# Fitting a minibinder to an archaeal NifU family protein

An acidic, largely helical surface poses a chemical problem: its carboxylates give up water reluctantly, so a binder must cover the hydrophobic groups among them without stranding a charge. The target here is an archaeal SUF system NifU family Fe-S cluster assembly protein, and an 82-residue minibinder meets it with helices 2 and 3.

Target sequence: MNQETHPSLVNPLILKNQIGEDLSETEEIYKENIIDHYKHPHNKGEIEHTTSHRELNTSCGDELTIYLNINNNIIENISFTGHGCAISQASVSMLTDKLKGMSVEQAQQISQEDILNLLGIPISYVRMKCALLSLKTVQGALC

Starting binder: SELARLRRELEELRGEEDPDAQRYRKNGLAAARQLEKMAEQARREGPESVDSQEAENLLNILRYFLQRAQEAAREARRRAAQ

Predicted complex (target, then binder):
Amino acid sequence: MNQETHPSLVNPLILKNQIGEDLSETEEIYKENIIDHYKHPHNKGEIEHTTSHRELNTSCGDELTIYLNINNNIIENISFTGHGCAISQASVSMLTDKLKGMSVEQAQQISQEDILNLLGIPISYVRMKCALLSLKTVQGALC
Amino acid sequence: SELARLRRELEELRGEEDPDAQRYRKNGLAAARQLEKMAEQARREGPESVDSQEAENLLNILRYFLQRAQEAAREARRRAAQ
């Protein structure tokens, strides 16, 4: 299948469908949080950094670069650039909030389950790589 | 308590007409209700009966939605003052 033939148009209805429908009240809270992080990303942009790392999700073309400012084994600041679906962008926006101020050792212990808990809604099999791209990129930056 | 304060601040935005402010307020109040259910469950069945990570996530969301609701209300007032 040629990935370049996929629809490239961004549409608000497509955005909402990426997250799913018929969610419980609690899942609607998390859905709205995802939408908000996508529309108003936290920590987006390049910062002065001691290290950076880039990952590409070849399945959907999502791309992330993480920038870390590490001092005395503490992540003093963190940011990201890139593009992708609502799930990947919201995931990295949430993760960068969580990591700011954390020790490198604590950050290295963040699990896939922690990412899914931040998102708080069911993530389909086909969206799982989008959801976890943030973690993969952070892990690469911490190596 | 912080939960009670956050809920009260969201209730104070009941009169705001801006749709974004009301969307954040509605979702913030939903998060507060879920946290109250979890707190009652913890009192009834002990703290191990609730997922502490989910409670922390919801509390962070509640704080953030309050902030966003207040920001949306302030922006709407600035536009109306032109």

Every structure and change in binding below is computed, not measured. Each round mutates the incumbent, the best binder so far, and is judged against it.

## Round 1: Ala30Leu and Ile61Trp

Problem: Ala30 (helix 2) packs against target Glu25 and Ile29, and Ile61 (helix 3) against target Ile29, Tyr30 and Asn33. Say what Ala30Leu with Ile61Trp does to the predicted interaction.

Solution: It loosens it greatly, and the incumbent stays. No reliable pose emerges. Both side chains grow beside target Ile29, so crowding is plausible, though either could be responsible.

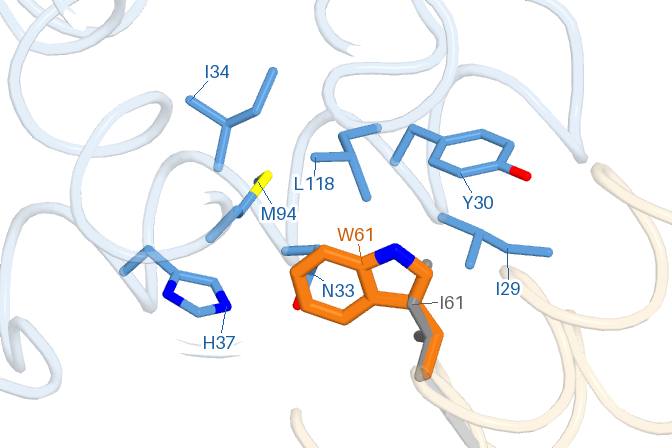
Ile61Trp overlaid on the earlier pose near target Ile29, Tyr30 and Asn33, with the old side chain gray, the new one orange and target residues blue. Each close-up shows one of several predicted models, with close polar atoms joined by dashes; the description keeps to bonds found in a majority of the models.

## Round 2: Asn27Ile and Leu58Trp

Problem: Asn27 (helix 2) rests on target Glu32, and Leu58 (helix 3) on target Tyr30. Rate Asn27Ile with Leu58Trp as a modification to binding.

Solution: Very harmful, by prediction, and the pair is discarded. The binder cannot be placed with confidence. An indole may be too large for the space beside target Tyr30, but neither mutation is tested alone.

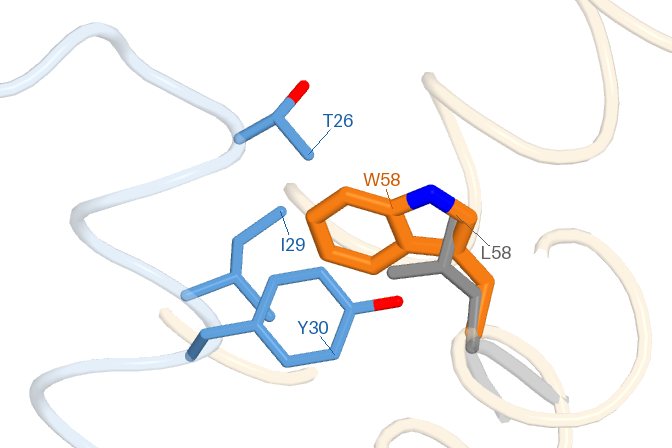
Leu58Trp overlaid on the earlier pose near target Thr26, Ile29 and Tyr30.

## Round 3: Gln34Val and Gln53Arg

Problem: Gln34 (helix 2) hydrogen-bonds to target Thr26, while Gln53 (helix 3) grazes target Lys98. Would dropping Gln34Val with Gln53Arg from the panel mean missing a better binder?

Solution: Yes, it is predicted to bind better and becomes the incumbent. Arg53 forms a salt bridge with target Asp114 and packs on Asn117, while Val34 only skims target Glu25, Thr26 and Ile29. The new charge pair may explain the gain, although the mutations arrive together.

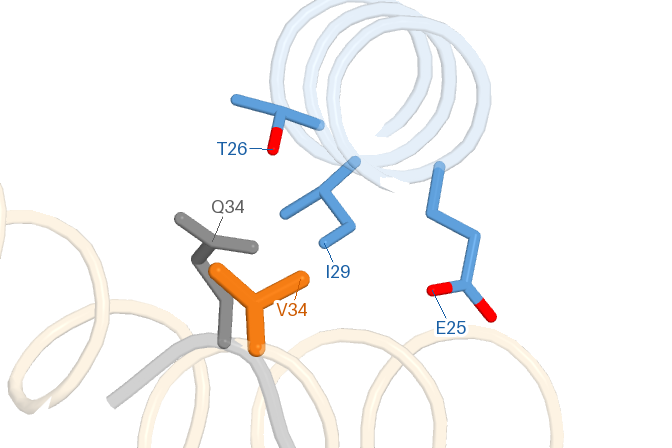
Gln34Val beside target Glu25, Thr26 and Ile29.

## Round 4: Ile61Val

Problem: In the incumbent, Ile61 packs against target Tyr30 and Asn33. Assess whether Ile61Val is likely to gain or lose affinity.

Solution: It is predicted to lose affinity, so isoleucine stays. Valine touches the same residues but, being a carbon smaller, probably fills the space less well.

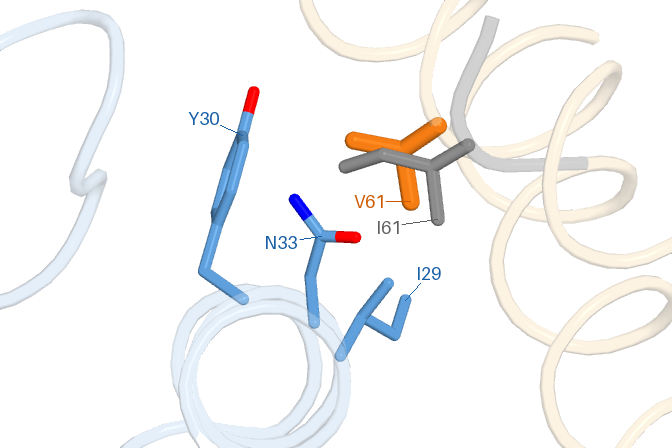
Ile61Val beside target Ile29, Tyr30 and Asn33.

## Round 5: Asp20Glu

Problem: Asp20 (helix 2) has no lasting contact with the target. What does Asp20Glu do to the interaction?

Solution: Nothing notable; the modelled interaction holds and the incumbent stays. Glu20 keeps the charge and also lacks a steady partner. Binder Arg53 picks up target Glu113, without evident benefit.

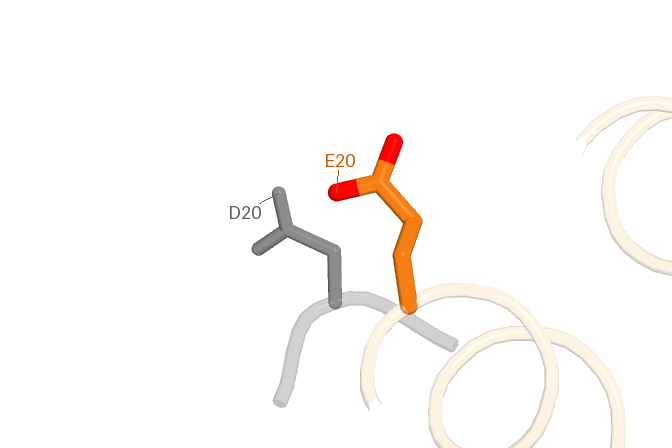
Asp20Glu, with no target residue near enough to draw.

## Round 6: Asn27Val

Problem: Asn27 lies against target Glu32. Rate Asn27Val as a modification to binding.

Solution: Neutral, by prediction, and it is not adopted. Valine keeps that contact, suggesting the amide is dispensable. Elsewhere, binder Tyr24 loses target Asp36, binder Phe65 shifts from target Glu32 to Asp36, and binder Ala30 regains target Glu25.

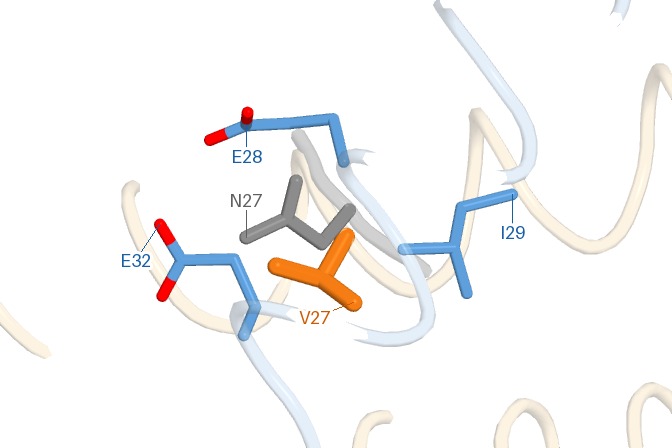
Asn27Val beside target Glu28, Ile29 and Glu32.

## Round 7: Arg53Gln and Glu54Tyr

Problem: Arg53 pairs with target Asp114 and packs on Asn117; Glu54 (helix 3) brushes target Thr26 and Tyr30. Would passing over Arg53Gln with Glu54Tyr mean missing a better binder?

Solution: No, predicted binding declines, so the pair is dropped. Tyr54 packs on target Thr26 and Tyr30, with a backbone hydrogen bond to the latter, but Gln53 merely grazes target Asn117. Losing the salt bridge may outweigh the added packing.

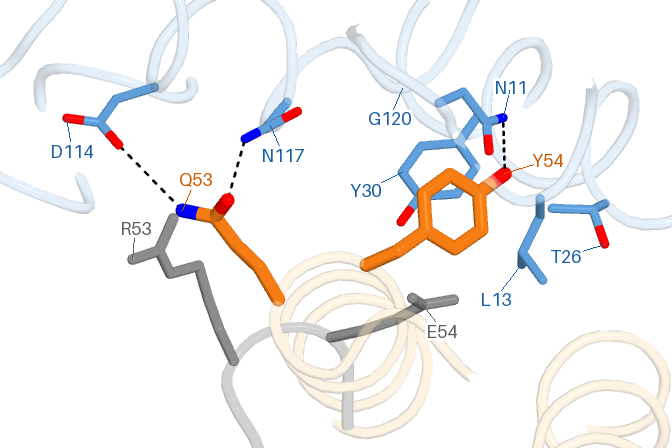
Arg53Gln and Glu54Tyr near target Thr26, Tyr30, Asp114 and Asn117.

## Round 8: Asn27Leu and Tyr64His

Problem: Asn27 touches target Glu32, and Tyr64 (helix 3) packs on and hydrogen-bonds to target Asp36 and His42. Is Asn27Leu with Tyr64His likely to gain or lose affinity?

Solution: Likely neither; predicted affinity holds and the incumbent stays. Leu27 still meets target Glu32. His64 packs as tyrosine does and keeps the hydrogen bond to target Asp36, though not to His42, so another polar ring seems acceptable.

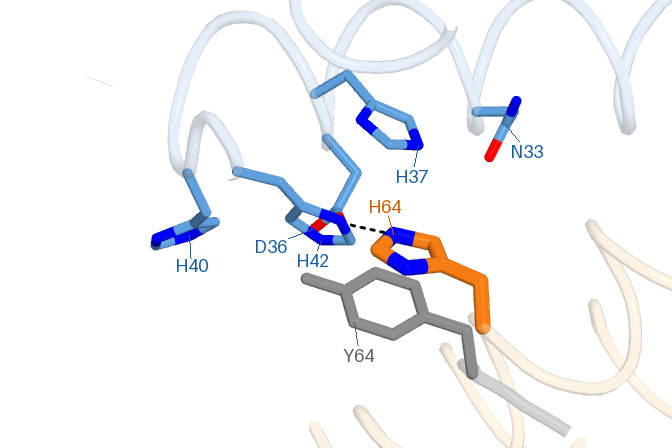
Tyr64His beside target Asp36, His40 and His42.

## Round 9: Arg23His and Ala31Leu

Problem: On helix 2, Arg23 makes only glancing contact with target Glu32, and Ala31 sits against target Ile29. Say what Arg23His with Ala31Leu does to the interaction.

Solution: It loosens the modelled interaction sharply and is rejected. Both new residues keep the old partners, but binder Ala30 loses target Ile29. Leucine may wedge the helices apart; removing a positive charge near acidic residues could also matter.

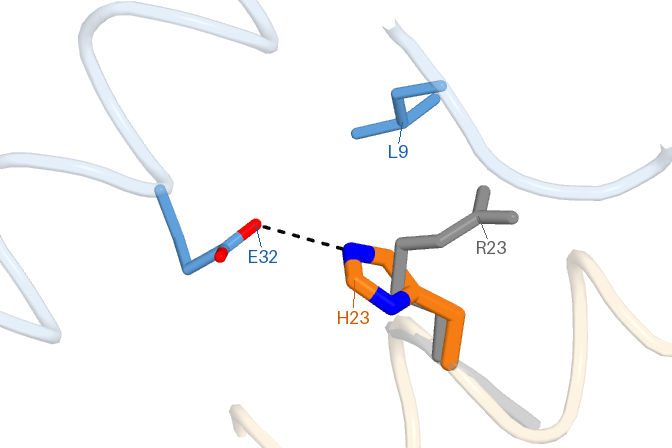
Arg23His near target Leu9 and Glu32, with the old binder overlaid on the new pose.

## Round 10: Asn57Gln

Problem: Asn57 (helix 3) lightly touches target Tyr30, Asn117 and Leu118. Rate Asn57Gln as a modification to binding.

Solution: Beneficial, by prediction, and it becomes the incumbent. Gln57 packs on target Leu118 and hydrogen-bonds to its backbone. The extra methylene probably brings the amide within reach.

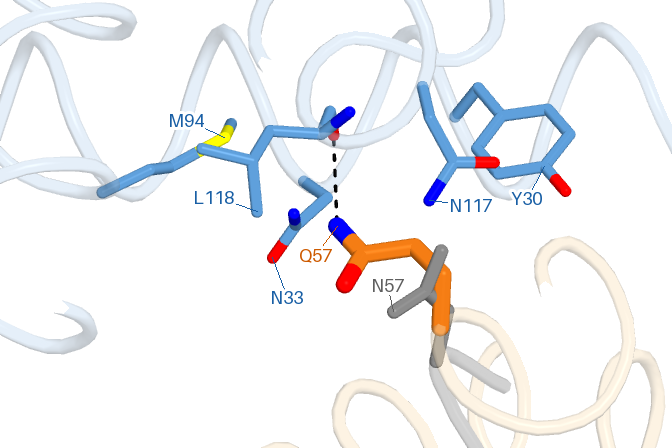
Asn57Gln near target Tyr30, Asn117 and Leu118.

## Round 11: Asn27Leu and Gln57Asn

Problem: Asn27 contacts target Glu32, and Gln57 engages the backbone and surface of target Leu118. Would omitting Asn27Leu with Gln57Asn mean missing a better binder?

Solution: No, binding is expected to decline, so the incumbent stays. Leu27 keeps target Glu32, while Asn57 trades target Leu118 for Tyr30 and a hydrogen bond to the Asn117 backbone. Given rounds 8 and 10, the shorter amide is the likelier cause.

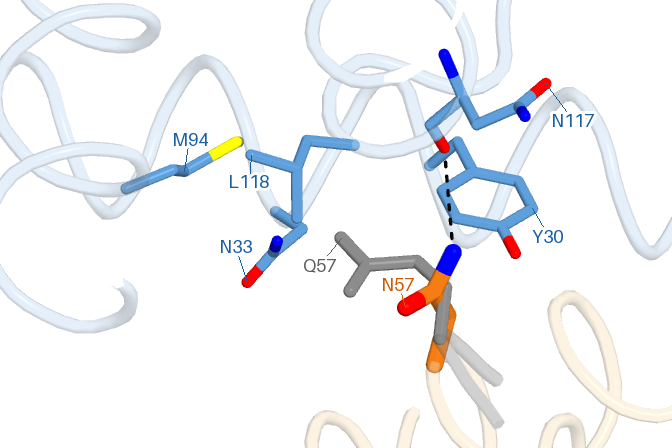
Gln57Asn near target Tyr30, Asn117 and Leu118.

## Round 12: Lys37Leu and Arg68Ser

Problem: Lys37 (helix 2) forms a salt bridge with target Asp22, and Arg68 (helix 3) lies on target His40. Assess the likely effect of Lys37Leu with Arg68Ser on affinity.

Solution: A large loss is predicted, and the pair is discarded. No dependable pose is found. Removing both positive charges plausibly weakens attraction to this acidic face, though their shares are unknown.

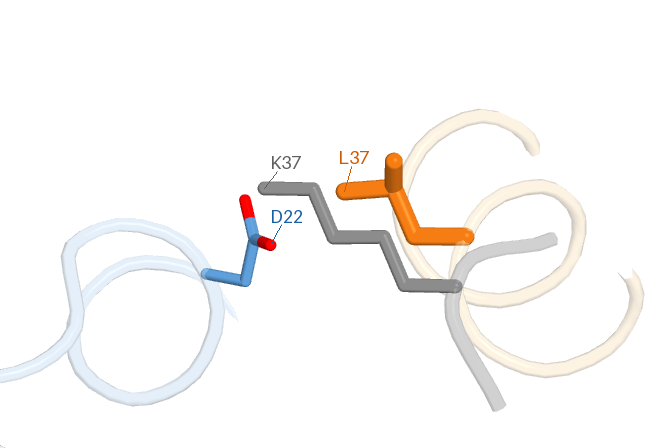
Lys37Leu near target Asp22.

## Round 13: Ala31Leu and Phe65His

Problem: Ala31 contacts target Ile29, and Phe65 (helix 3) covers target Glu32 and Asn33. What does Ala31Leu with Phe65His do to the interaction?

Solution: It greatly loosens the predicted interaction, and the incumbent stays. His65 hydrogen-bonds to target Asn33 in place of the phenyl packing. Leu31 keeps target Ile29, but binder Ala30 again loses it, hinting at crowding. Either mutation could contribute.

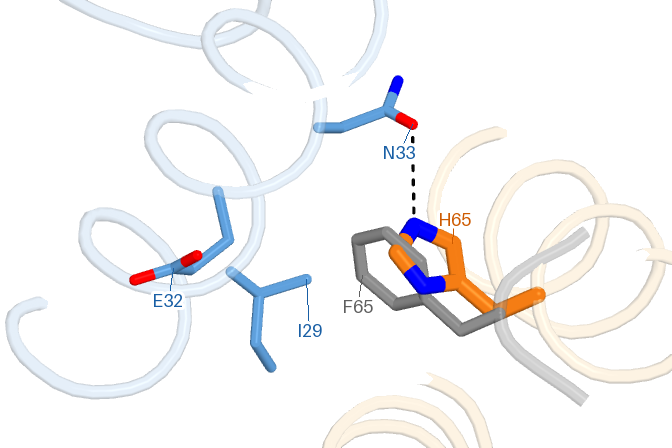
Phe65His beside target Ile29, Glu32 and Asn33.

## Round 14: Glu54Gln

Problem: Glu54 skims target Thr26, Tyr30 and Asn117. Rate Glu54Gln as a modification to binding.

Solution: Neutral, by prediction, so the incumbent is unchanged. Gln54 makes the same faint contacts, suggesting that charge matters little at this edge.

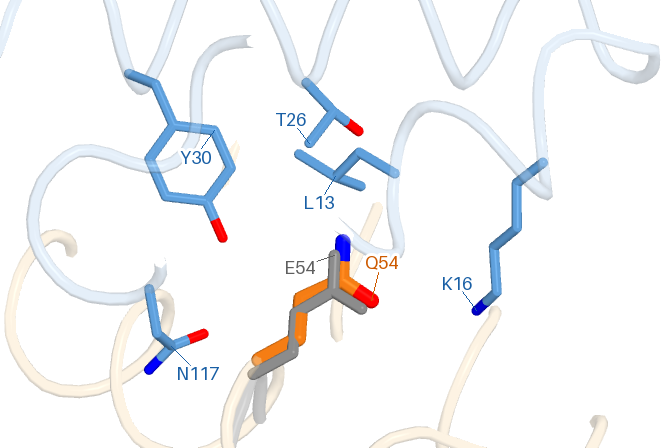
Glu54Gln near target Thr26, Tyr30 and Asn117.

## Round 15: Ile61Met

Problem: Ile61 packs against target Ile29, Tyr30 and Asn33. Would leaving out Ile61Met mean missing a better binder?

Solution: No, it is predicted to bind about the same, and isoleucine stays. Methionine reaches the same residues, probably supplying the volume that valine lacks. Binder Gln57 moves its hydrogen bond from target Leu118 to Tyr30, one of several shifts with no apparent net effect.

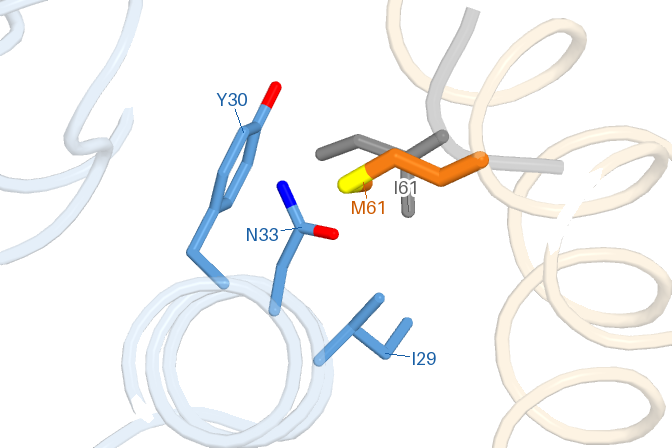
Ile61Met beside target Ile29, Tyr30 and Asn33.

## Round 16: Asn27Phe and Glu54Gln

Problem: Asn27 rests on target Glu32, and Glu54 brushes target Thr26, Tyr30 and Asn117. Is Asn27Phe with Glu54Gln likely to gain or lose affinity?

Solution: It is predicted to gain, and both mutations enter the incumbent. Phe27 spans target Glu28 and Glu32, while Gln54 stays peripheral. Since Glu54Gln alone is neutral, phenylalanine probably earns the credit, its broad ring covering the glutamates' methylene groups further than valine or leucine can.

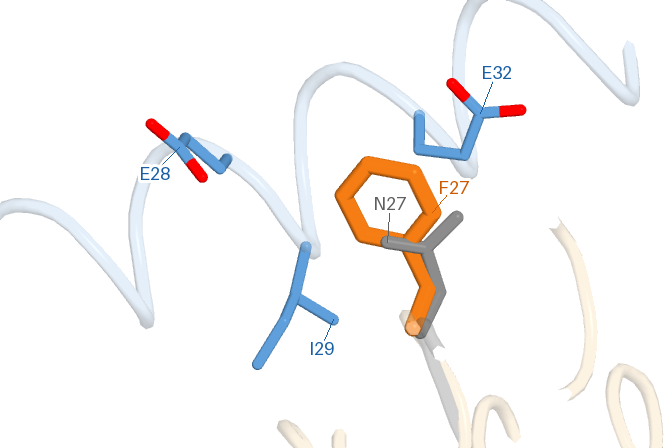
Asn27Phe beside target Glu28, Ile29 and Glu32.

## Round 17: Phe27His and Gln57Glu

Problem: Phe27 covers target Glu28 and Glu32, and Gln57 packs on target Leu118 and bonds to its backbone. Say what Phe27His with Gln57Glu does to the interaction.

Solution: It loosens the computed interaction severely and is rejected. His27 keeps only target Glu32, and Glu57 just grazes target Tyr30, Asn117 and Leu118. A carboxylate cannot donate a hydrogen bond to a backbone carbonyl, and the smaller ring covers less, so both may contribute.

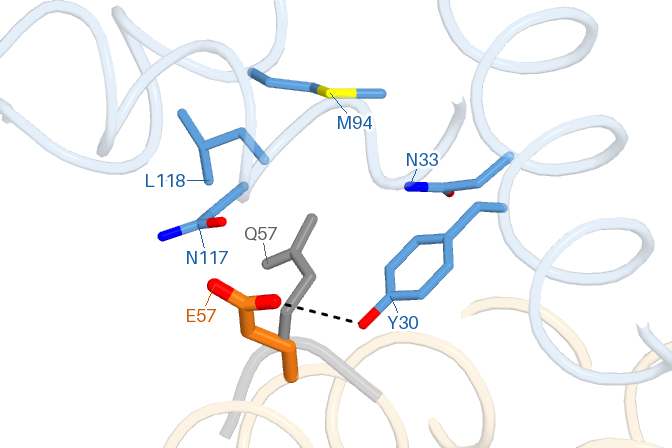
Gln57Glu near target Tyr30, Asn117 and Leu118.

## Round 18: Ala31Leu and Phe65Met

Problem: Ala31 sits on target Ile29, and Phe65 on target Glu32 and Asn33. Rate Ala31Leu with Phe65Met as a modification to binding.

Solution: Very harmful, by prediction, and the incumbent stays. Met65 only brushes target Asn33 and Asp36. Leu31 retains target Ile29, while binder Ala30 loses Glu25 and Ile29, and binder Phe27 loses Glu28. Every Ala31Leu variant fares badly, suggesting a lack of room, but it is never tested alone.

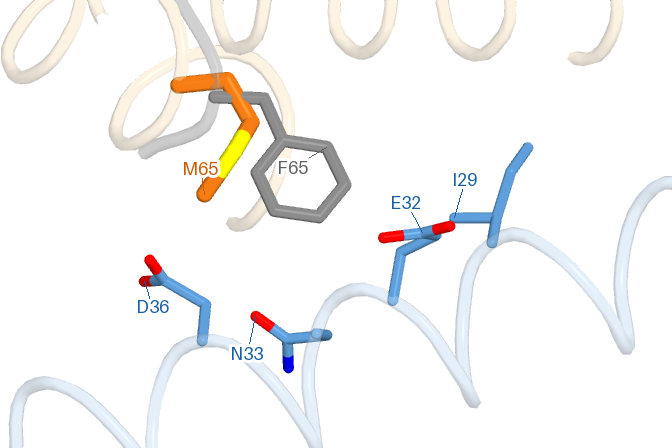
Phe65Met near target Glu32, Asn33 and Asp36.

## What this target wants

The best design comes from round 16 and carries Asn27Phe, Gln34Val, Gln53Arg, Glu54Gln and Asn57Gln. It has a confidently modelled interface and is predicted to bind far better than the starting design.

Final binder: SELARLRRELEELRGEEDPDAQRYRKFGLAAARVLEKMAEQARREGPESVDSRQAEQLLNILRYFLQRAQEAAREARRRAAQ

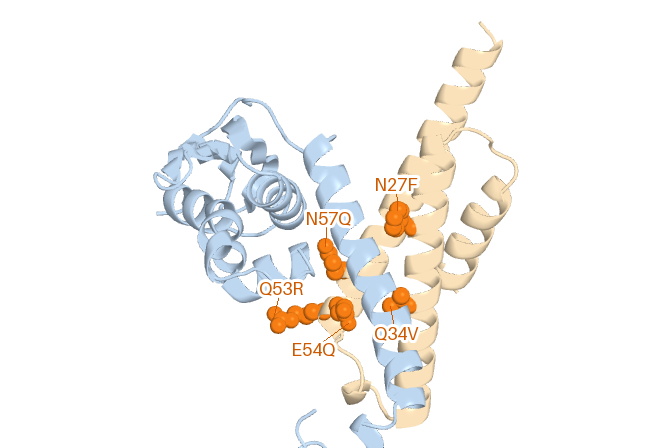
The final complex, with the target pale blue, the binder pale orange and side chains that differ from the start as orange spheres.

The predictions favor a close-fitting hydrophobic center around target Ile29, Tyr30 and Asn33. On the binder, that means alanine at 30 and 31, leucine at 58, isoleucine or methionine at 61, and phenylalanine at 65. Another phenylalanine at 27 covers target Glu28 and Glu32.

Around this center, they favor binder Gln57 reaching the target Leu118 backbone, and a polar ring at 64 facing target Asp36, which binder Tyr24 also hydrogen-bonds. Binder arginines 23, 33, 53 and 68 pair with target Glu32, Glu25, Asp114 and Asp36, respectively. Binder position 20 accepts either acid, and 54 accepts glutamate or glutamine.

The predictions disfavor shrinking binder position 61 to valine or 57 to asparagine. On the weaker evidence of paired mutations, they also disfavor extra bulk at 30, 31, 58 or 61, replacing either interface phenylalanine, an acid at 57, and stripping positive charge from the rim.